# A nanobody against FliS, substitution by substitution

Our starting design was a nanobody of 114 residues, modelled against the helices and N-terminal segment of FliS, a flagellar export chaperone from Liquorilactobacillus. Every structure and binding outcome here was computed, not measured.

The target sequence: MGYREVNNDYLRTQVMSASPIKLIIMLYEGAIKSLRIAERAIEDKDVPRAHRYLRSAKKIVNELKSSVDTTVEGDVPEQLVRLYEYCSNQLMVANLTKDTKPVDIVIHILNELLESWKKIATEK

The starting nanobody: QVQLVESGGGLVQAEGSLRLSCLVSGDPGLIIVMGWYRQAPGKQREFVARIILGTLLDYADSVRGRFTISKDNSKKTLYLQMGSLQPEDTAVYYCRLSSGREYWGQGTQVTVSS

Numbering runs sequentially along each chain, without an antibody scheme. In CDR1, L30 lay against target L83 and Y86, and I32 against target L83, I109, E112 and L113. In CDR2, L53 met target Q79 and L80, while T55 and L57 formed backbone hydrogen bonds with the target's N-terminal segment. Binder D58 made a salt bridge with target K119. From CDR3, R96 paired with target E112, and S98 hydrogen-bonded to target H108 and E112.

Each variant was compared with its parent, the best design up to that point.

## 1. I32G+L53Y

The I32G+L53Y variant was predicted to bind far more weakly than the parent, and no reliable pose emerged. Glycine removed the CDR1 side chain that lay across target L83, I109 and L113, while tyrosine added bulk in CDR2 beside target Q79 and L80. Either could have been responsible.

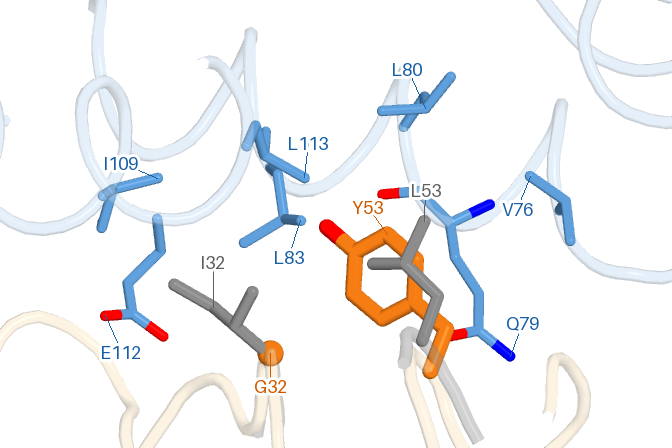
I32G+L53Y laid onto the parent's pose, with old side chains gray, new ones orange and target residues, including Q79, L80, L83 and I109, blue. The close-ups each come from a single predicted structure, whose polar contacts are dashed; the text goes by what most predictions agree on, which may be fewer bonds.

## 2. I51L+G100N

The predicted affinity of I51L+G100N exceeded the parent's. In CDR2, leucine rested on target Y3 as isoleucine had. In CDR3, asparagine grazed target I105, H108 and I109 as glycine had, and also brushed Y86. Nearby packing was slightly rearranged, but nothing clearly explained the gain. Both substitutions were carried forward.

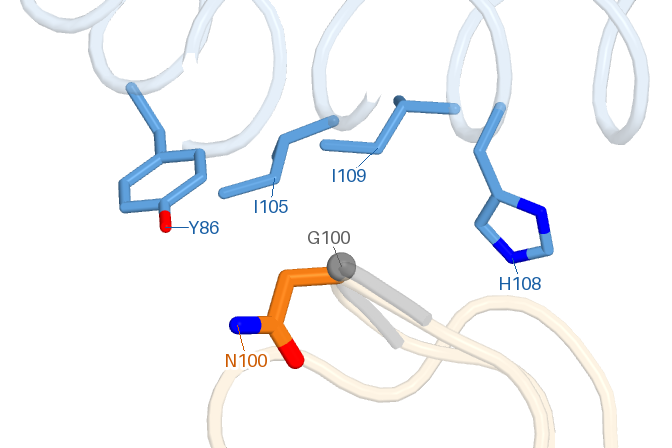
G100N beside target Y86, I105, H108 and I109.

## 3. S98F+N100Y

Following S98F+N100Y, the modelled complex was far less stable, with no dependable pose. Phenylalanine lacks the hydroxyl that binder S98 offered to target H108 and E112, and the new rings may have crowded CDR3 against that helix. Their effects could not be separated.

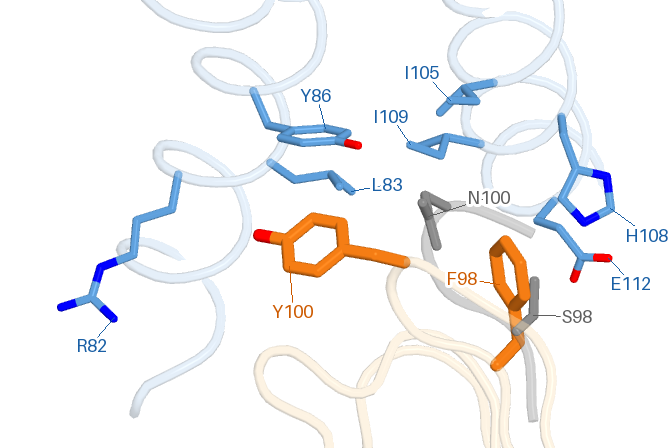
S98F+N100Y with target Y86, I105, H108, I109 and E112.

## 4. L57Y+N100L

On this prediction, L57Y+N100L made binding much weaker. Binder L57 had lain along target Y3, R4 and E5, with backbone bonds to R4 and V6, whereas tyrosine held no lasting contact. Binder L100 settled against target Y86, but CDR2 also lost its hold on target Y3 through L51, along with the backbone bonds of L53 and T55.

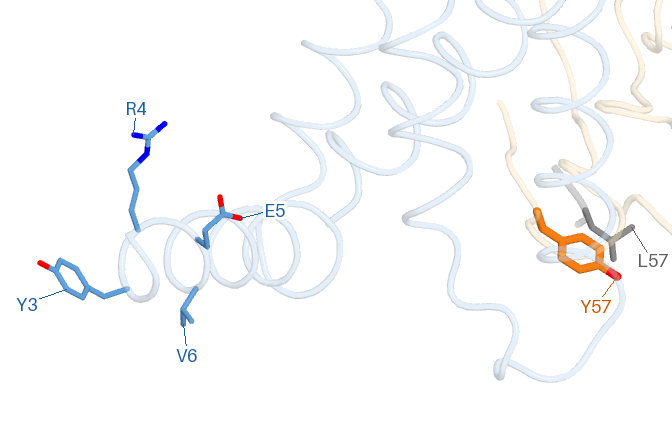
L57Y beside target Y3, R4, E5 and V6.

## 5. V33A+L53I

With V33A+L53I, predicted affinity went sharply down, and the nanobody could not be placed with confidence. V33 in CDR1 had only skimmed target E112, while binder L53 had nestled among target V76, Q79 and L80. Isoleucine branches closer to the backbone and may have fitted poorly there, though the alanine could also have mattered.

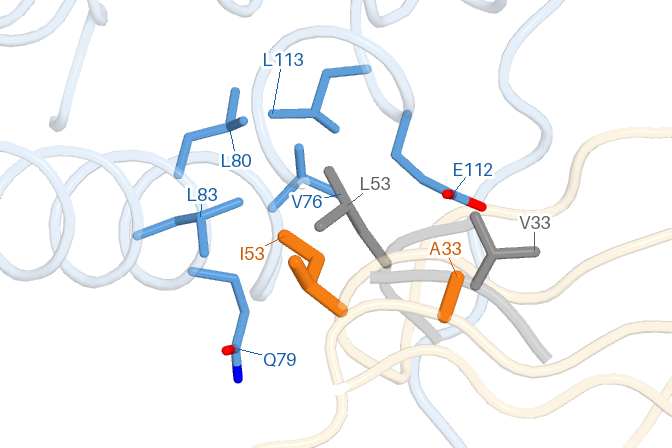
V33A+L53I with target V76, Q79, L80 and E112.

## 6. N100L+R101G

Against the parent, N100L+R101G was predicted to bind far more weakly. In CDR3, G101 stayed at the fringe of target H108, like the arginine before it, and L100 again leaned on target Y86. Binder L51, L53 and T55 lost the same contacts as in variant 4. That cast suspicion on the shared N100L, although it was never tried alone.

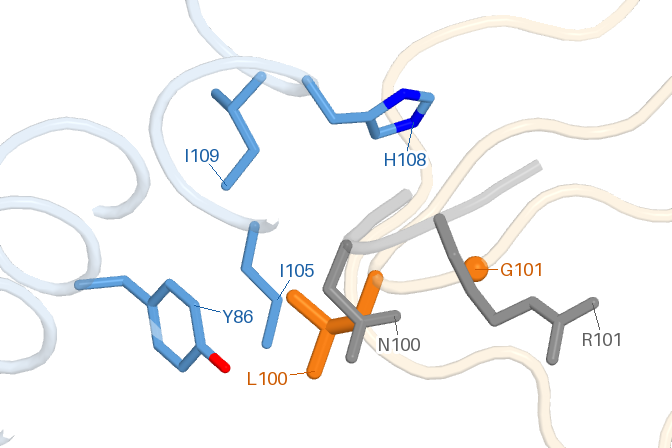
N100L+R101G near target Y86, I105, H108 and I109.

## 7. D58R

The computed affinity of D58R trailed the parent's by a wide margin. Reversing this CDR2 charge traded the salt bridge with target K119 for one with target E123. The new pairing apparently did not compensate, perhaps because it left a positive side chain near the lysine.

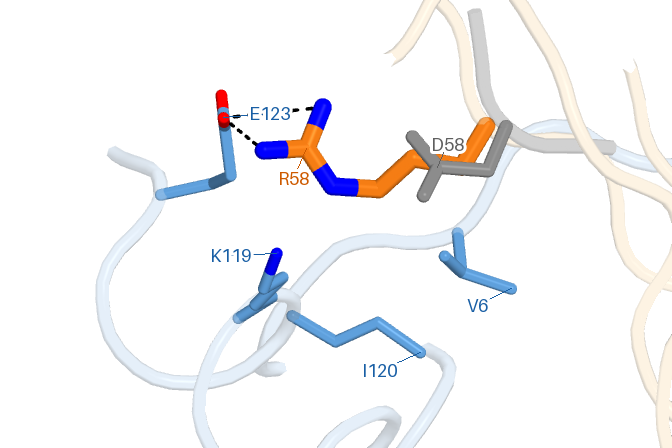
D58R with target V6, K119, I120 and E123.

## 8. D58G

After D58G, the complex was predicted to be less stable. Glycine gave up the salt bridge to target K119, and binder L51 and L57 slipped off target Y3. Removing the charge cost less than reversing it, consistent with a preference for an acidic side chain here.

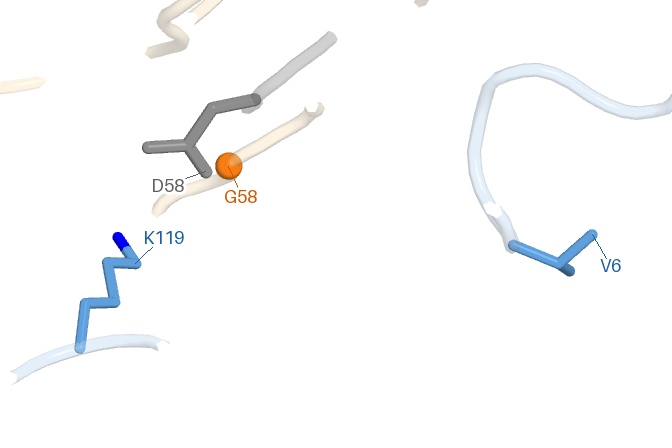
D58G near target V6 and K119.

## 9. R50P

R50P was expected to make binding much weaker, and it yielded no trustworthy pose. R50 in CDR2 had formed a salt bridge with target E115, despite sitting near the like charge of target K119. Proline removed that bridge and, lacking a backbone NH, may also have distorted the nanobody's strand.

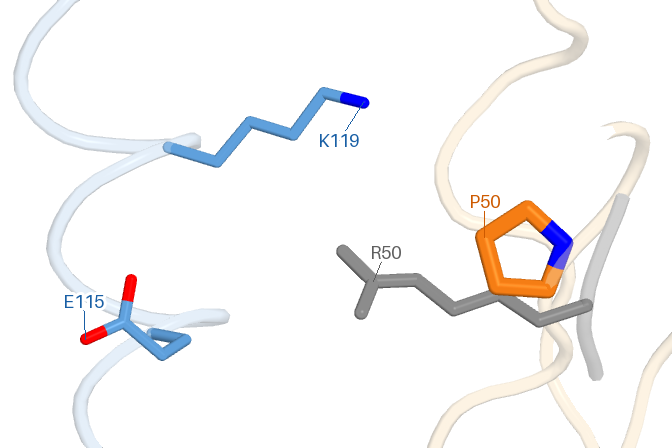
R50P with target E115 and K119.

## 10. L53N+R96Y

For L53N+R96Y, predicted affinity fell steeply, leaving no convincing pose. Asparagine put a polar amide where binder L53 had met target V76 and L80, and tyrosine removed the CDR3 charge that paired with target E112. Either loss was a plausible cause.

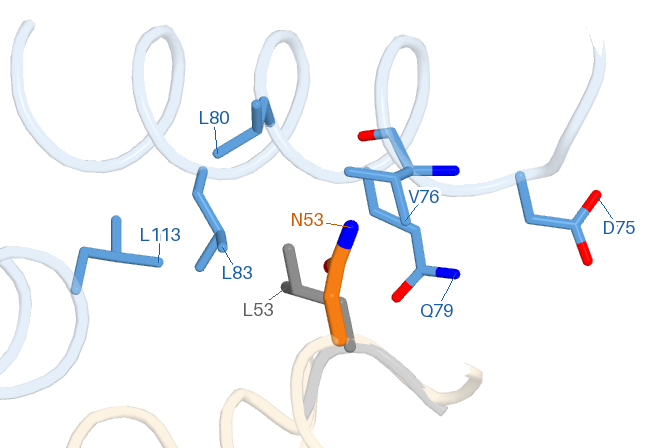
L53N laid onto the parent's pose, near target V76, Q79, L80 and L83.

## 11. S98G

The S98G variant bound far more weakly than the parent in the prediction, with no settled placement. Glycine removed the small hydroxyl side chain from a residue that had hydrogen-bonded to target H108 and E112. Those bonds probably mattered, though extra flexibility in CDR3 may have contributed.

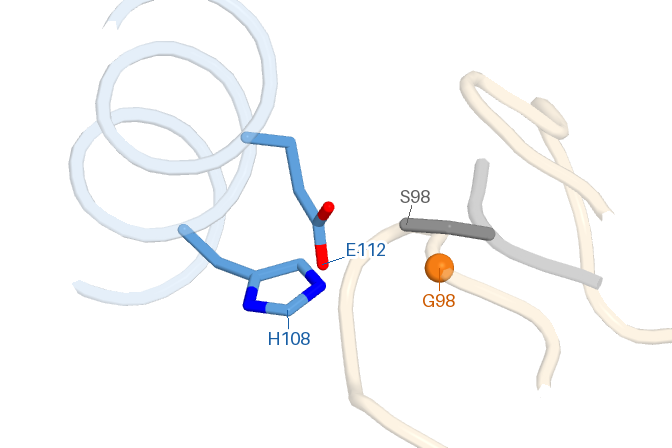
S98G beside target H108 and E112.

## 12. L53N

The predicted affinity of L53N alone fell far short of the parent's, again without a reliable pose. So this substitution was damaging even without R96Y. Asparagine is close to leucine in size, which suggested that the patch at target V76 and L80 needed a nonpolar partner.

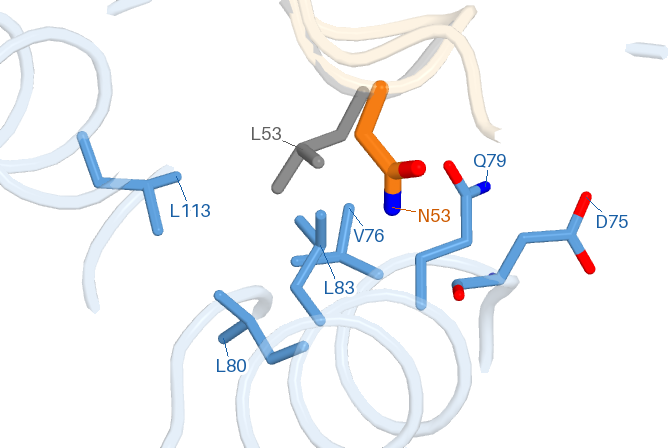
L53N superimposed on the parent's pose, with target D75, V76, Q79 and L80.

## 13. L57W

Following L57W, the modelled complex was less stable. Tryptophan touched target E5 and N7 but lost leucine's backbone bonds to target R4 and V6, and binder T55 lost its bond to R4 too. The large ring may have disturbed the alignment of CDR2 with the N-terminal segment.

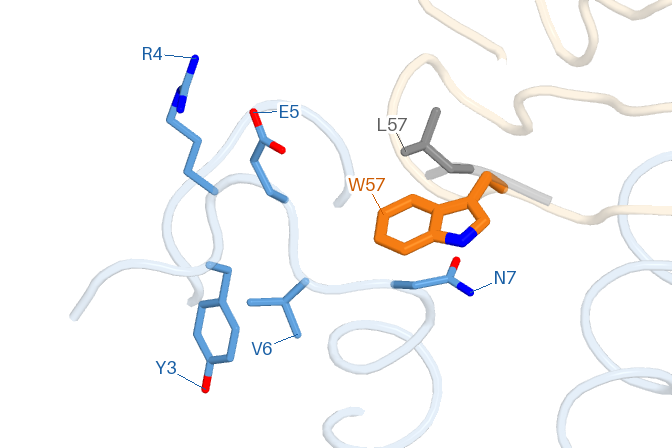
L57W along target Y3, R4, E5, V6 and N7.

## 14. I52T+L57F

On this prediction, I52T+L57F left binding about the same. I52 in CDR2 had only grazed target V6 and S116, whereas threonine hydrogen-bonded to S116. Binder F57 rested on target R4 and N7 without leucine's backbone bonds. The pose shifted, bringing binder L56 onto target I120 and taking binder L53 off target Q79. Gains and losses may have cancelled, and the parent was kept.

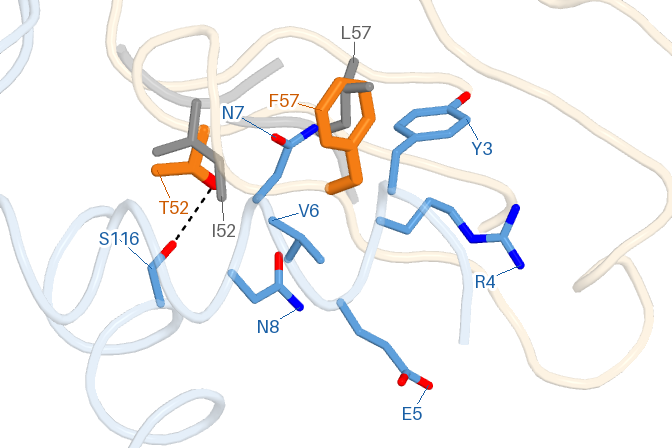
I52T+L57F with target R4, V6, N7 and S116.

## 15. S98R

With S98R, computed affinity dropped sharply, and no credible pose was found. Arginine might seem a natural partner for target E112, but it is much longer than the serine that had bonded to E112 and H108. Together with S98G, this suggested a site suited to a small polar side chain.

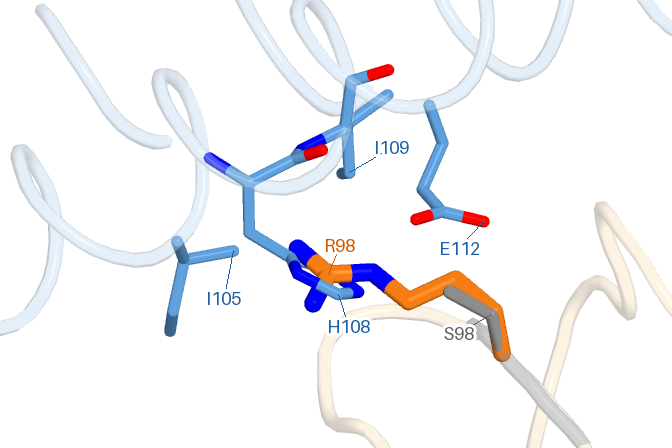
S98R laid onto the parent's pose, beside target I105, H108, I109 and E112.

## 16. I52F

The I52F variant was predicted to bind more tightly than the parent. Where isoleucine had scarcely reached the target, phenylalanine lay against target L113 and S116. Binder R50 also gained a hydrogen bond to S116, although binder L53 lost its packing against target Q79. The longer, flat side chain probably filled unused space along the helix. This became the new parent.

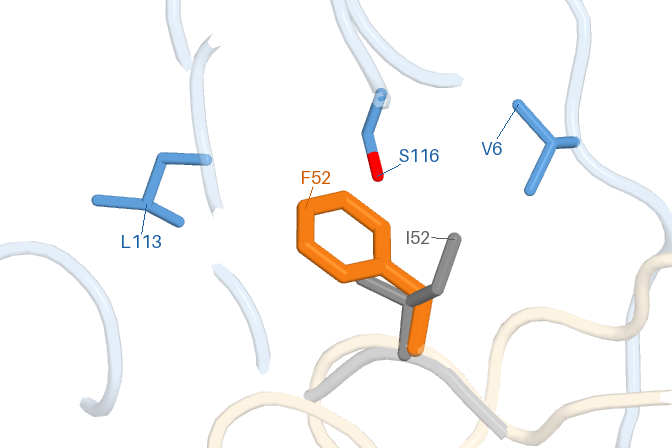
I52F with target V6, L113 and S116.

## 17. I32L+L53I

The modelled affinity of I32L+L53I lay far below the parent's, and its pose was uncertain. Binder I32 had sat among target L83, I109, E112 and L113, and binder L53 against target V76 and L80. Both substitutions preserved size and hydrophobicity, so branching presumably mattered at one or both positions.

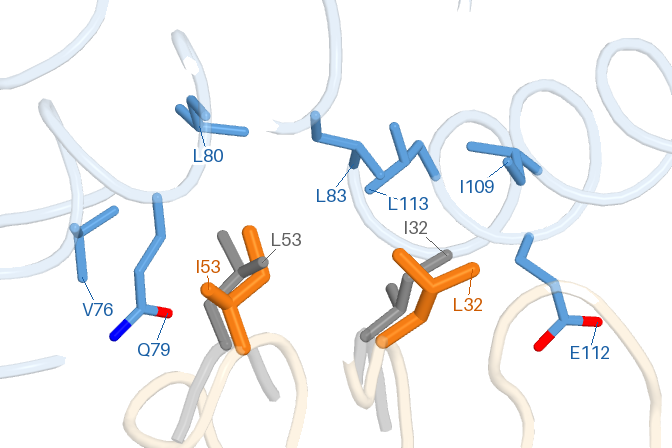
I32L+L53I among target V76, L80, L83, I109 and L113.

## 18. L56P

Following L56P, the predicted complex was more stable. Leucine in CDR2 had contacted target Y10, L11 and V76, while proline merely brushed target N7, so its own contacts did not explain the gain. The pose shifted, however: binder F52 reached target I120, L53 regained target Q79, and L57 met target S116. Some contacts went, including binder R50's bond to S116. Proline may have favored a loop shape that sat better on the helices, and it was carried forward.

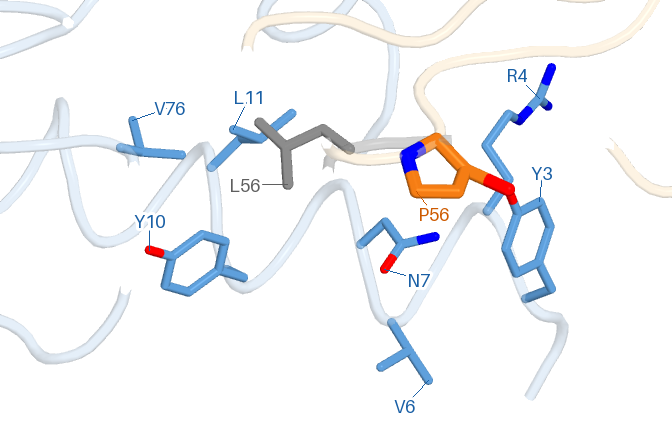
L56P near target N7, Y10, L11 and V76.

## 19. S99R

S99R was predicted to weaken binding greatly. S99 in CDR3 had made a backbone hydrogen bond to target H108, whereas arginine only skirted target H108 and I109. The longer side chain may have displaced the loop, so even a backbone contact could depend on the residue carrying it.

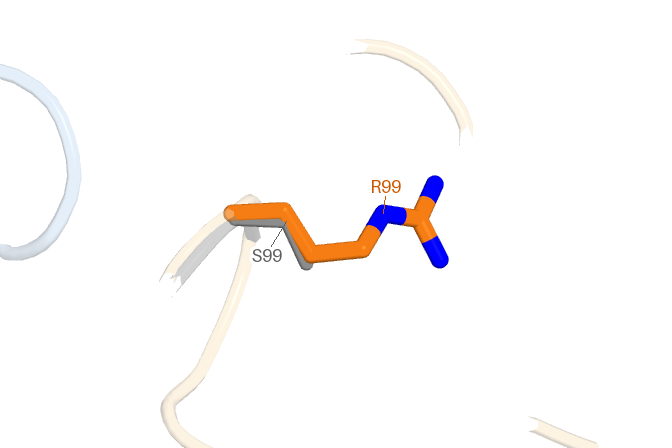
S99R, with no target residue close enough to be drawn.

## What this target wants from a binder

The best design carried I51L+I52F+L56P+G100N. It was predicted to bind far better than the starting nanobody, with a confidently modelled interface.

Its sequence: QVQLVESGGGLVQAEGSLRLSCLVSGDPGLIIVMGWYRQAPGKQREFVARLFLGTPLDYADSVRGRFTISKDNSKKTLYLQMGSLQPEDTAVYYCRLSSNREYWGQGTQVTVSS

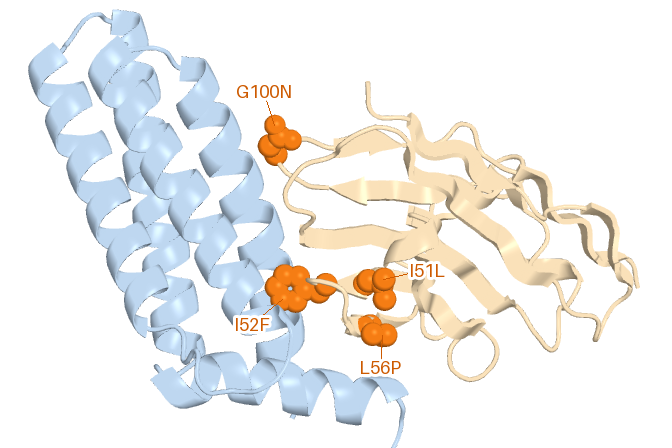
The whole final complex, with the target pale blue, the binder pale orange and side chains that differ from the start as orange spheres.

The predictions favored a closely fitted hydrophobic core. Binder L30 and I32 covered the area around target L83, and binder L53 met target V76, Q79 and L80. Binder F52 ended up among target L11, L113, S116, W117 and I120, with binder L57 alongside on S116, K119 and I120. An aromatic ring suited position 52, proline suited 56, and no variant with an aromatic at 57 improved on leucine. I51L and G100N helped as a pair, with their separate roles unknown.

Around that core, the predictions favored specific polar partners: an acid at binder 58 for target K119, and serines at binder 98 and 99 by the helix bearing H108 and E112. Binder R96 kept its salt bridge to E112, though its contribution was never isolated.

They argued against a polar residue at binder 53, proline at 50, removing or reversing the charge at 58, glycine at 98, and arginine at 98 or 99. Leucine at 100 and isoleucine at 53 were also suspect, though tried only in pairs. Overall, the models favored keeping the snug aliphatic and small polar contacts intact while extending CDR2's packing onto the target's helices.